Designing a minibinder against a pirin domain protein

The target is a Pirin C-terminal domain-containing protein from Thermaceae.

Target sequence: MYRQPREAYEARIHTTHYRLYGMMYLIPGGGTADLLNAEGKNYLPTTGVLLYEAGHQHPPDPKDLKASINFVAVQKNHIRWLVGGRPATLRTSRAMVERRRLALLYSGYFLAGDLEVPKGVRLSDFLSLAKPFQTLHSAGLYLLQPQRPVIEIEPYERFEFVTVNLAQAEGVLEAPTGAPEDTRLTLFG

Starting binder sequence: MRREFRRKLRRIRRMFDRRDREAALLMFAYLLAHATPEEREVLAEFADRNSQAFRDVYDELSR

Structure prediction before any mutation:
Amino acid sequence: MYRQPREAYEARIHTTHYRLYGMMYLIPGGGTADLLNAEGKNYLPTTGVLLYEAGHQHPPDPKDLKASINFVAVQKNHIRWLVGGRPATLRTSRAMVERRRLALLYSGYFLAGDLEVPKGVRLSDFLSLAKPFQTLHSAGLYLLQPQRPVIEIEPYERFEFVTVNLAQAEGVLEAPTGAPEDTRLTLFG
Amino acid sequence: MRREFRRKLRRIRRMFDRRDREAALLMFAYLLAHATPEEREVLAEFADRNSQAFRDVYDELSR
């Protein structure tokens, strides 16, 4: 039986202290969260890596470039969030899950998006029991600005999906279901 | 890994023993659907040692 080669995907990886831009390698049919949750593998191999200071800016400021590296094994538990690859494969009936909109707090910004959670499970229980890497759908990155209340903040960047490490968010909160993105910002105000 | 995963299952058992029975079974089914082979072995042991309800879910999803 012929094994399919891994597929190369561009990845933008936000870690505790860095941003890395490089290539990661998915098995055909698998998603990014599935790769990151794989048991027994604490590192994500990456190639052709540009290493920048931490931050949210995209494209990165060239002055923040720290290194160009042919290979980096990125420790998964330092990954905060990642752009690239494919969303995780839902392995249950879609009737078993519902989408819940979350905001993940970071320093100076938050990510908001839809998480698939089993119906009837409290979010706090899901966050404690699920695997750490999860897919947020219909996501956005929002800058926190201390002189502007969170009444009308437009997203700095939008994503079809992002892969997040729930264990690395500085805070998690739930937005009302069906609310416009702007409505969630009034919850801080 | 196995120790941490078993700790999660103890939390599911506590949910089941309280008034969160349906949520506990749904979370168990979710973990089983996304389980690695090693995790599946632990889930089978859990089902054998706890309520028939977990065993029924395990058997239904393992066909």

All structures and binding outcomes described here are computed rather than measured.

Does a candidate with M15F, L31I and E39R enhance binding to the target? No, predicted binding falls, and the starting design remains the reference. In that design, binder M15 rests against target D125, binder L31 grazes target L129, and binder E39 forms a salt bridge with target K131. The candidate cannot be placed reliably, so its contacts cannot show which change hurts.

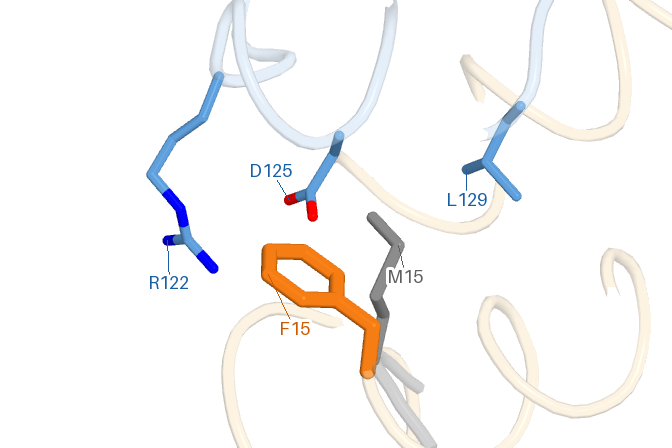
Binder M15F overlaid on the reference pose near target R122, D125 and L129, with the old side chain gray, the new one orange and target residues blue. Dashes in these pictures mark polar contacts in a single prediction; a bond that most other predictions lack is treated as absent in the text.

True or false: A53P would outperform the reference? False, the two are predicted to roughly tie, and the change is dropped. Neither alanine nor proline makes steady contact with the target from this spot in the binder's fourth helix.

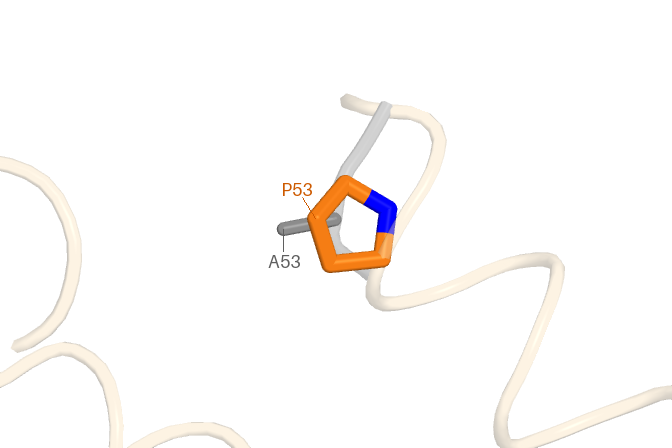
Binder A53P, with no target residue close enough to draw.

How do D20A, L26I and A33T affect the thermodynamic favorability of binding? It is predicted to go down. In the reference, binder D20 pairs with target R122, binder L26 brushes target M96 and K119, and binder A33 lies against target R91. Removing the charge and placing beta-branched residues in a helix could both be costly, but the candidate has no dependable pose to check.

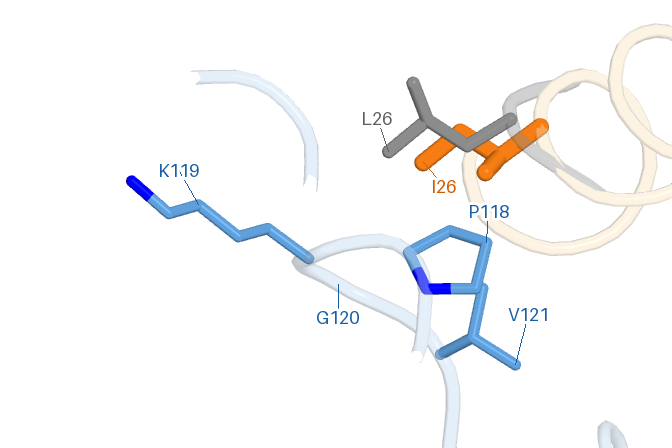
Binder L26I beside target P118, K119, G120 and V121.

What is the expected outcome of D20H, A23G and E39D? Binding is likely impaired, and the binder's placement becomes uncertain. Binder D20, A23 and E39 originally meet target R122, V121 and K131, respectively. Losing a charge, removing a packing methyl group or shortening an acidic side chain might each contribute.

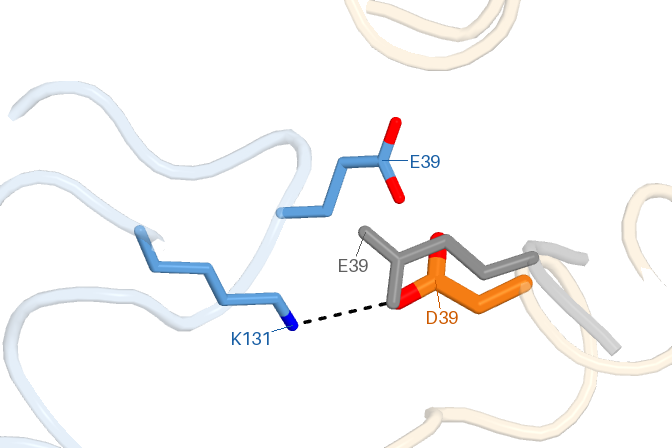
Binder E39D near target E39 and K131.

Would L26P, A33W and E38N weaken or strengthen the binder's grip? They weaken the predicted grip, and no clear pose emerges. Proline may disrupt the binder's second helix, and tryptophan may be too bulky where binder A33 meets target R91. Any relief from removing the charge of binder E38 near target E39 appears insufficient.

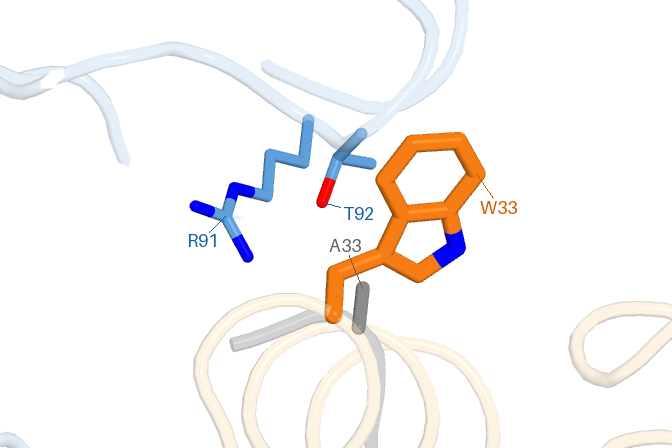
Binder A33W beside target R91 and T92.

Can you tell whether L26N improves or worsens binding? It greatly improves predicted binding, and this candidate becomes the reference. Where leucine only skims target M96 and K119, asparagine makes a hydrogen bond to the K119 backbone. Binder Y30 also gains a hydrogen bond to target Q134, although the first helix loses some contacts. The target backbone here probably suits a small polar amide better than a hydrocarbon.

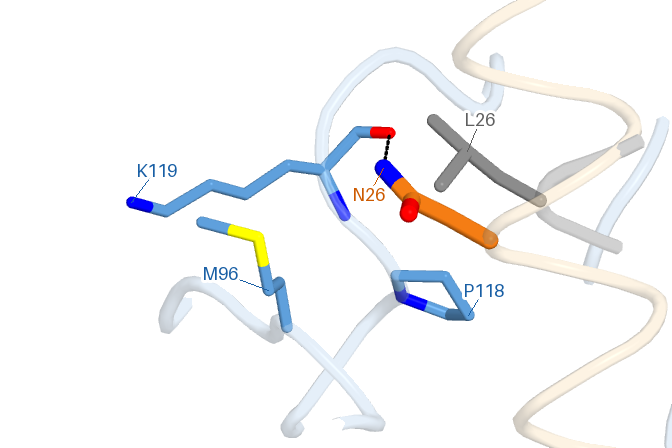
Binder L26N with target M96, P118 and K119.

Does E60P enhance binding? No, predicted binding is about the same, and the reference keeps E60. Proline gives up the glutamate's salt bridge and packing with target R94, which suggests that this pairing contributes little.

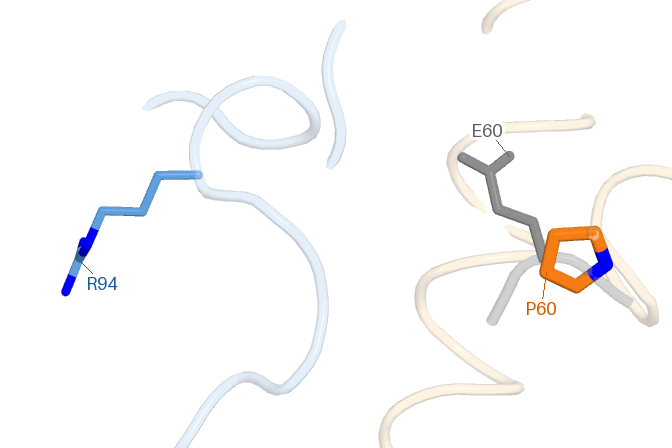
Binder E60P next to target R94.

True or false: a candidate with Y30F, H34E and T36N would outperform the reference? True, it is predicted to do so, and all three changes are carried forward. Binder F30 loses the tyrosine's hydrogen bond to target Q134, but stays against target P118 and F126 and reaches V97, a nonpolar setting suited to its ring. Binder E34 keeps the backbone hydrogen bond to target K131 and adds a salt bridge with target R91. Binder N36 loses the threonine's hydrogen bond to target E39. No single change can be given the credit.

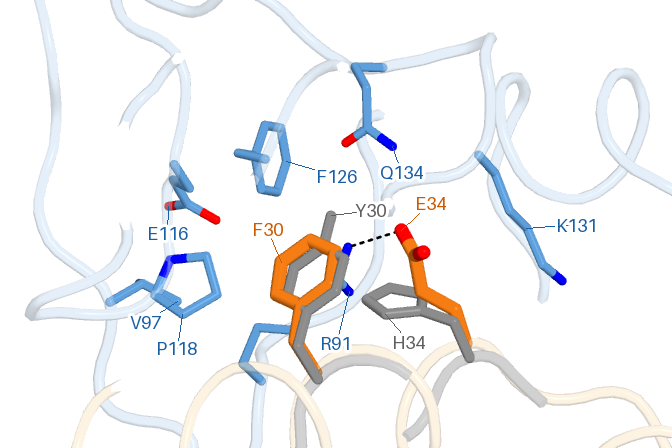
Binder Y30F and H34E among target R91, V97, P118, F126, K131 and Q134.

How do K8R, F30D and E39Q affect the favorability of binding? It drops sharply in the prediction, leaving no trustworthy pose. Aspartate puts a charge where binder F30 meets nonpolar side chains, a plausible penalty. However, E39Q also removes the charge paired with target K131, and K8R alters a residue that holds target L129.

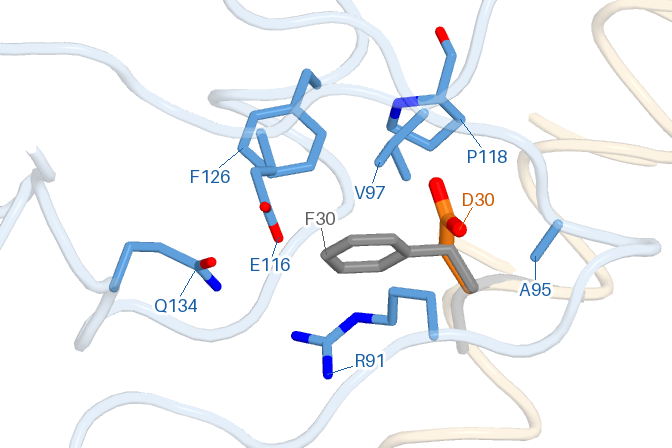
Binder F30D overlaid on the reference pose near target A95, V97, P118 and F126.

What outcome should you expect from R19E? Binding is likely improved, and the change joins the reference. Arginine has no lasting target contact here, whereas glutamate forms a salt bridge with target R122. Binder E22 also gains one with target R94. These attractions seem to outweigh having the new acid close to target D125.

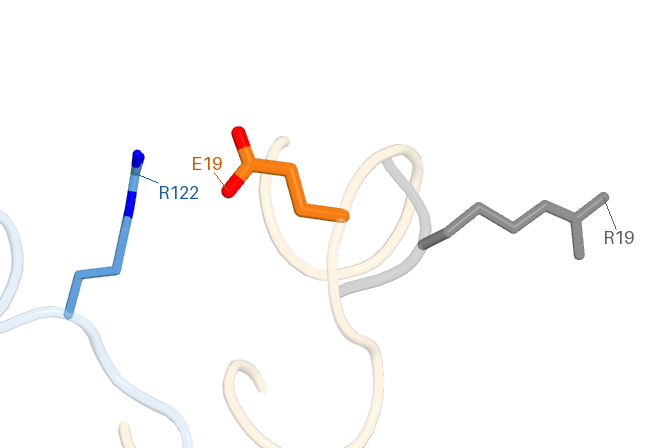
Binder R19E beside target R122.

Would S62M weaken or strengthen the grip? Neither, the modelled grip is essentially unchanged, and the reference stands. Binder position 62 has no stable contact with the target as either serine or methionine.

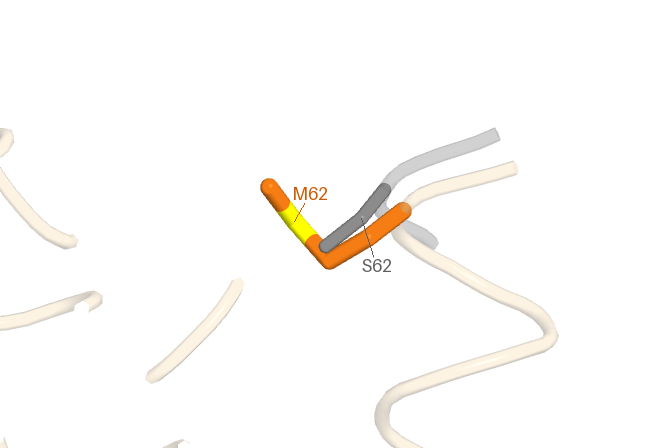
Binder S62M, with no target residue near enough to show.

Can you tell whether D20Q, N36H and E39R improve or worsen binding? They make predicted binding much worse. Binder H36 gains a hydrogen bond and binder R39 a salt bridge, both with target E39, while binder position 20 remains peripheral. Yet binder R39 also replaces attraction to target K131 with repulsion. That pairing may matter more than the new ones, though the changes are not separated.

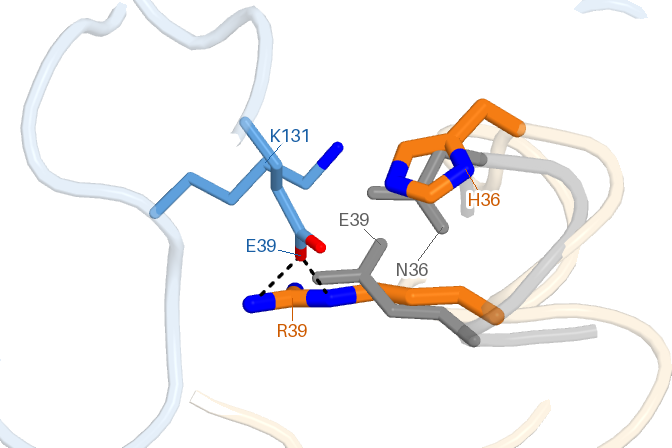
Binder E39R and N36H with target E39 and K131.

Does a candidate with M1S, L61V and S62M enhance binding? Yes, predicted binding improves, making this the reference. Binder V61 lies against target T92 and R94, where leucine meets S93 and R94. Binder S1 has only a faint contact with target E39, where methionine packs, and binder M62 still has no steady partner. Elsewhere, binder N26 gains a hydrogen bond to target R94, and both N26 and F30 reach target A95, so the benefit may come from a closer overall fit.

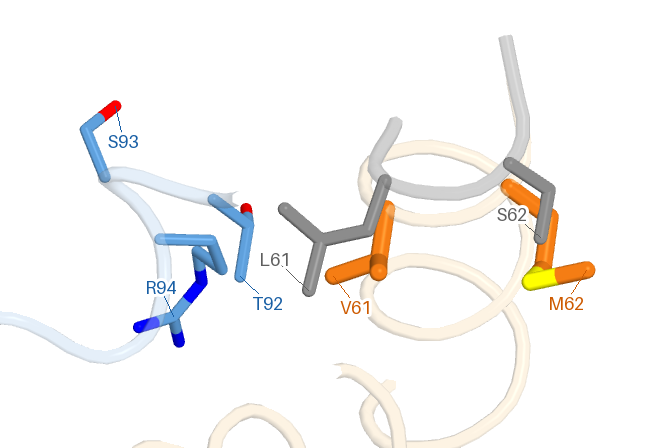
Binder L61V and S62M with target T92, S93 and R94.

True or false: E19Y, D20Q and E38D together would outperform the reference? False, the candidate is expected to underperform. Tyrosine loses the salt bridge from binder E19 to target R122, binder Q20 only brushes the target, and binder position 38 makes no steady contact. The lost bridge is a likely cause, consistent with the gain from R19E alone.

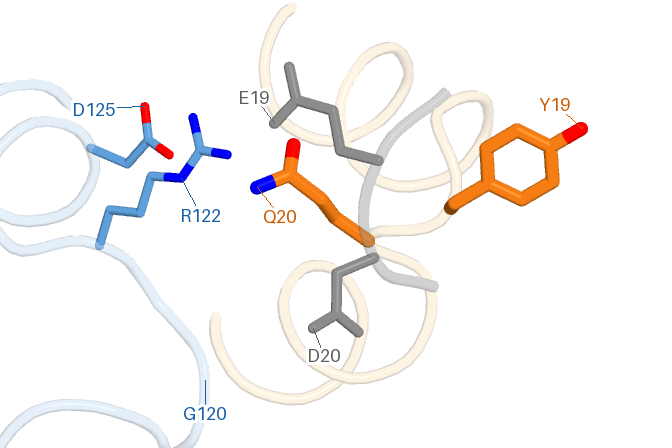
Binder E19Y and D20Q near target G120, R122 and D125.

How do R11H, E19Q and A29E affect the favorability of binding? It is computed to go down, so the reference stays. Binder H11 offers target D125 a hydrogen bond in place of a salt bridge, and binder Q19 loses the pairing with target R122. Binder position 29 shifts from target R94 and A95 to T92 and M96. Weaker charge pairing may explain the decline, though binder N26 also loses contacts.

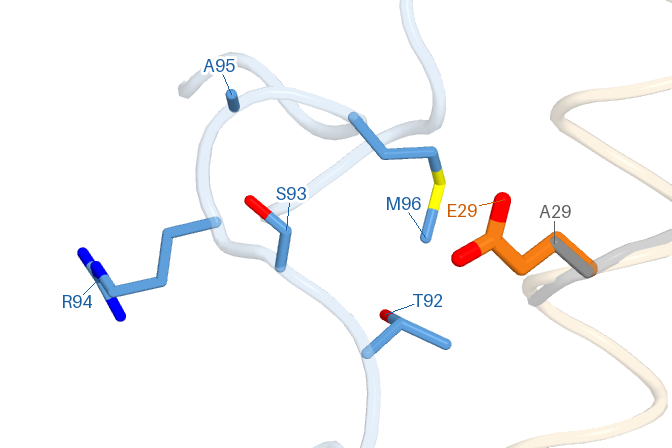
Binder A29E beside target T92, S93, R94, A95 and M96.

The best design carries M1S, R19E, L26N, Y30F, H34E, T36N, L61V and S62M. It is predicted to bind far better than the start, with a confidently modelled interface.

Final binder sequence: SRREFRRKLRRIRRMFDREDREAALNMFAFLLAEANPEEREVLAEFADRNSQAFRDVYDEVMR

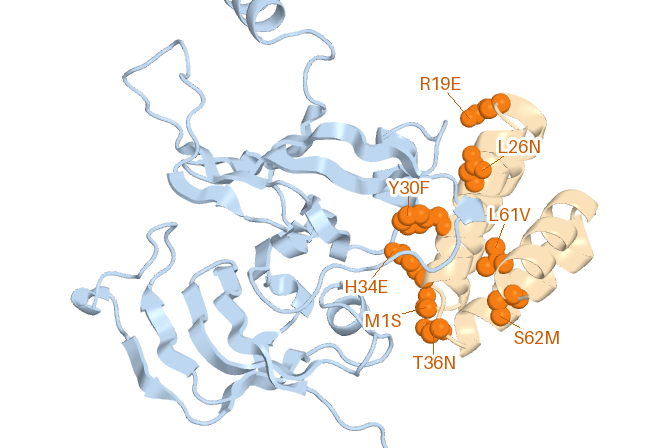
The whole final complex, with the target pale blue, the binder pale orange and side chains that differ from the start as orange spheres.

The predictions favor an interface built around the binder's second helix. Asparagine at binder position 26, bonding to the backbone of target K119, has the clearest support. Beside it, nonpolar binder M27 and F30 cover target P118 and F126, small binder A23 fits against target G120 and V121, and binder E34 keeps a backbone hydrogen bond to target K131. On the flanks, binder K8, R11 and I12 gather around target L129, and binder V61 meets target T92 and R94.

Around this center, the predictions favor complementary charges: glutamate at binder 19 for target R122 and, less directly supported, arginine at binder 11 for target D125 and glutamate at binder 39 for target K131. They argue against neutralizing or reversing those charges, putting an acid at binder 30, or placing proline at binder 26, although these warnings rest mostly on candidates with several changes at once.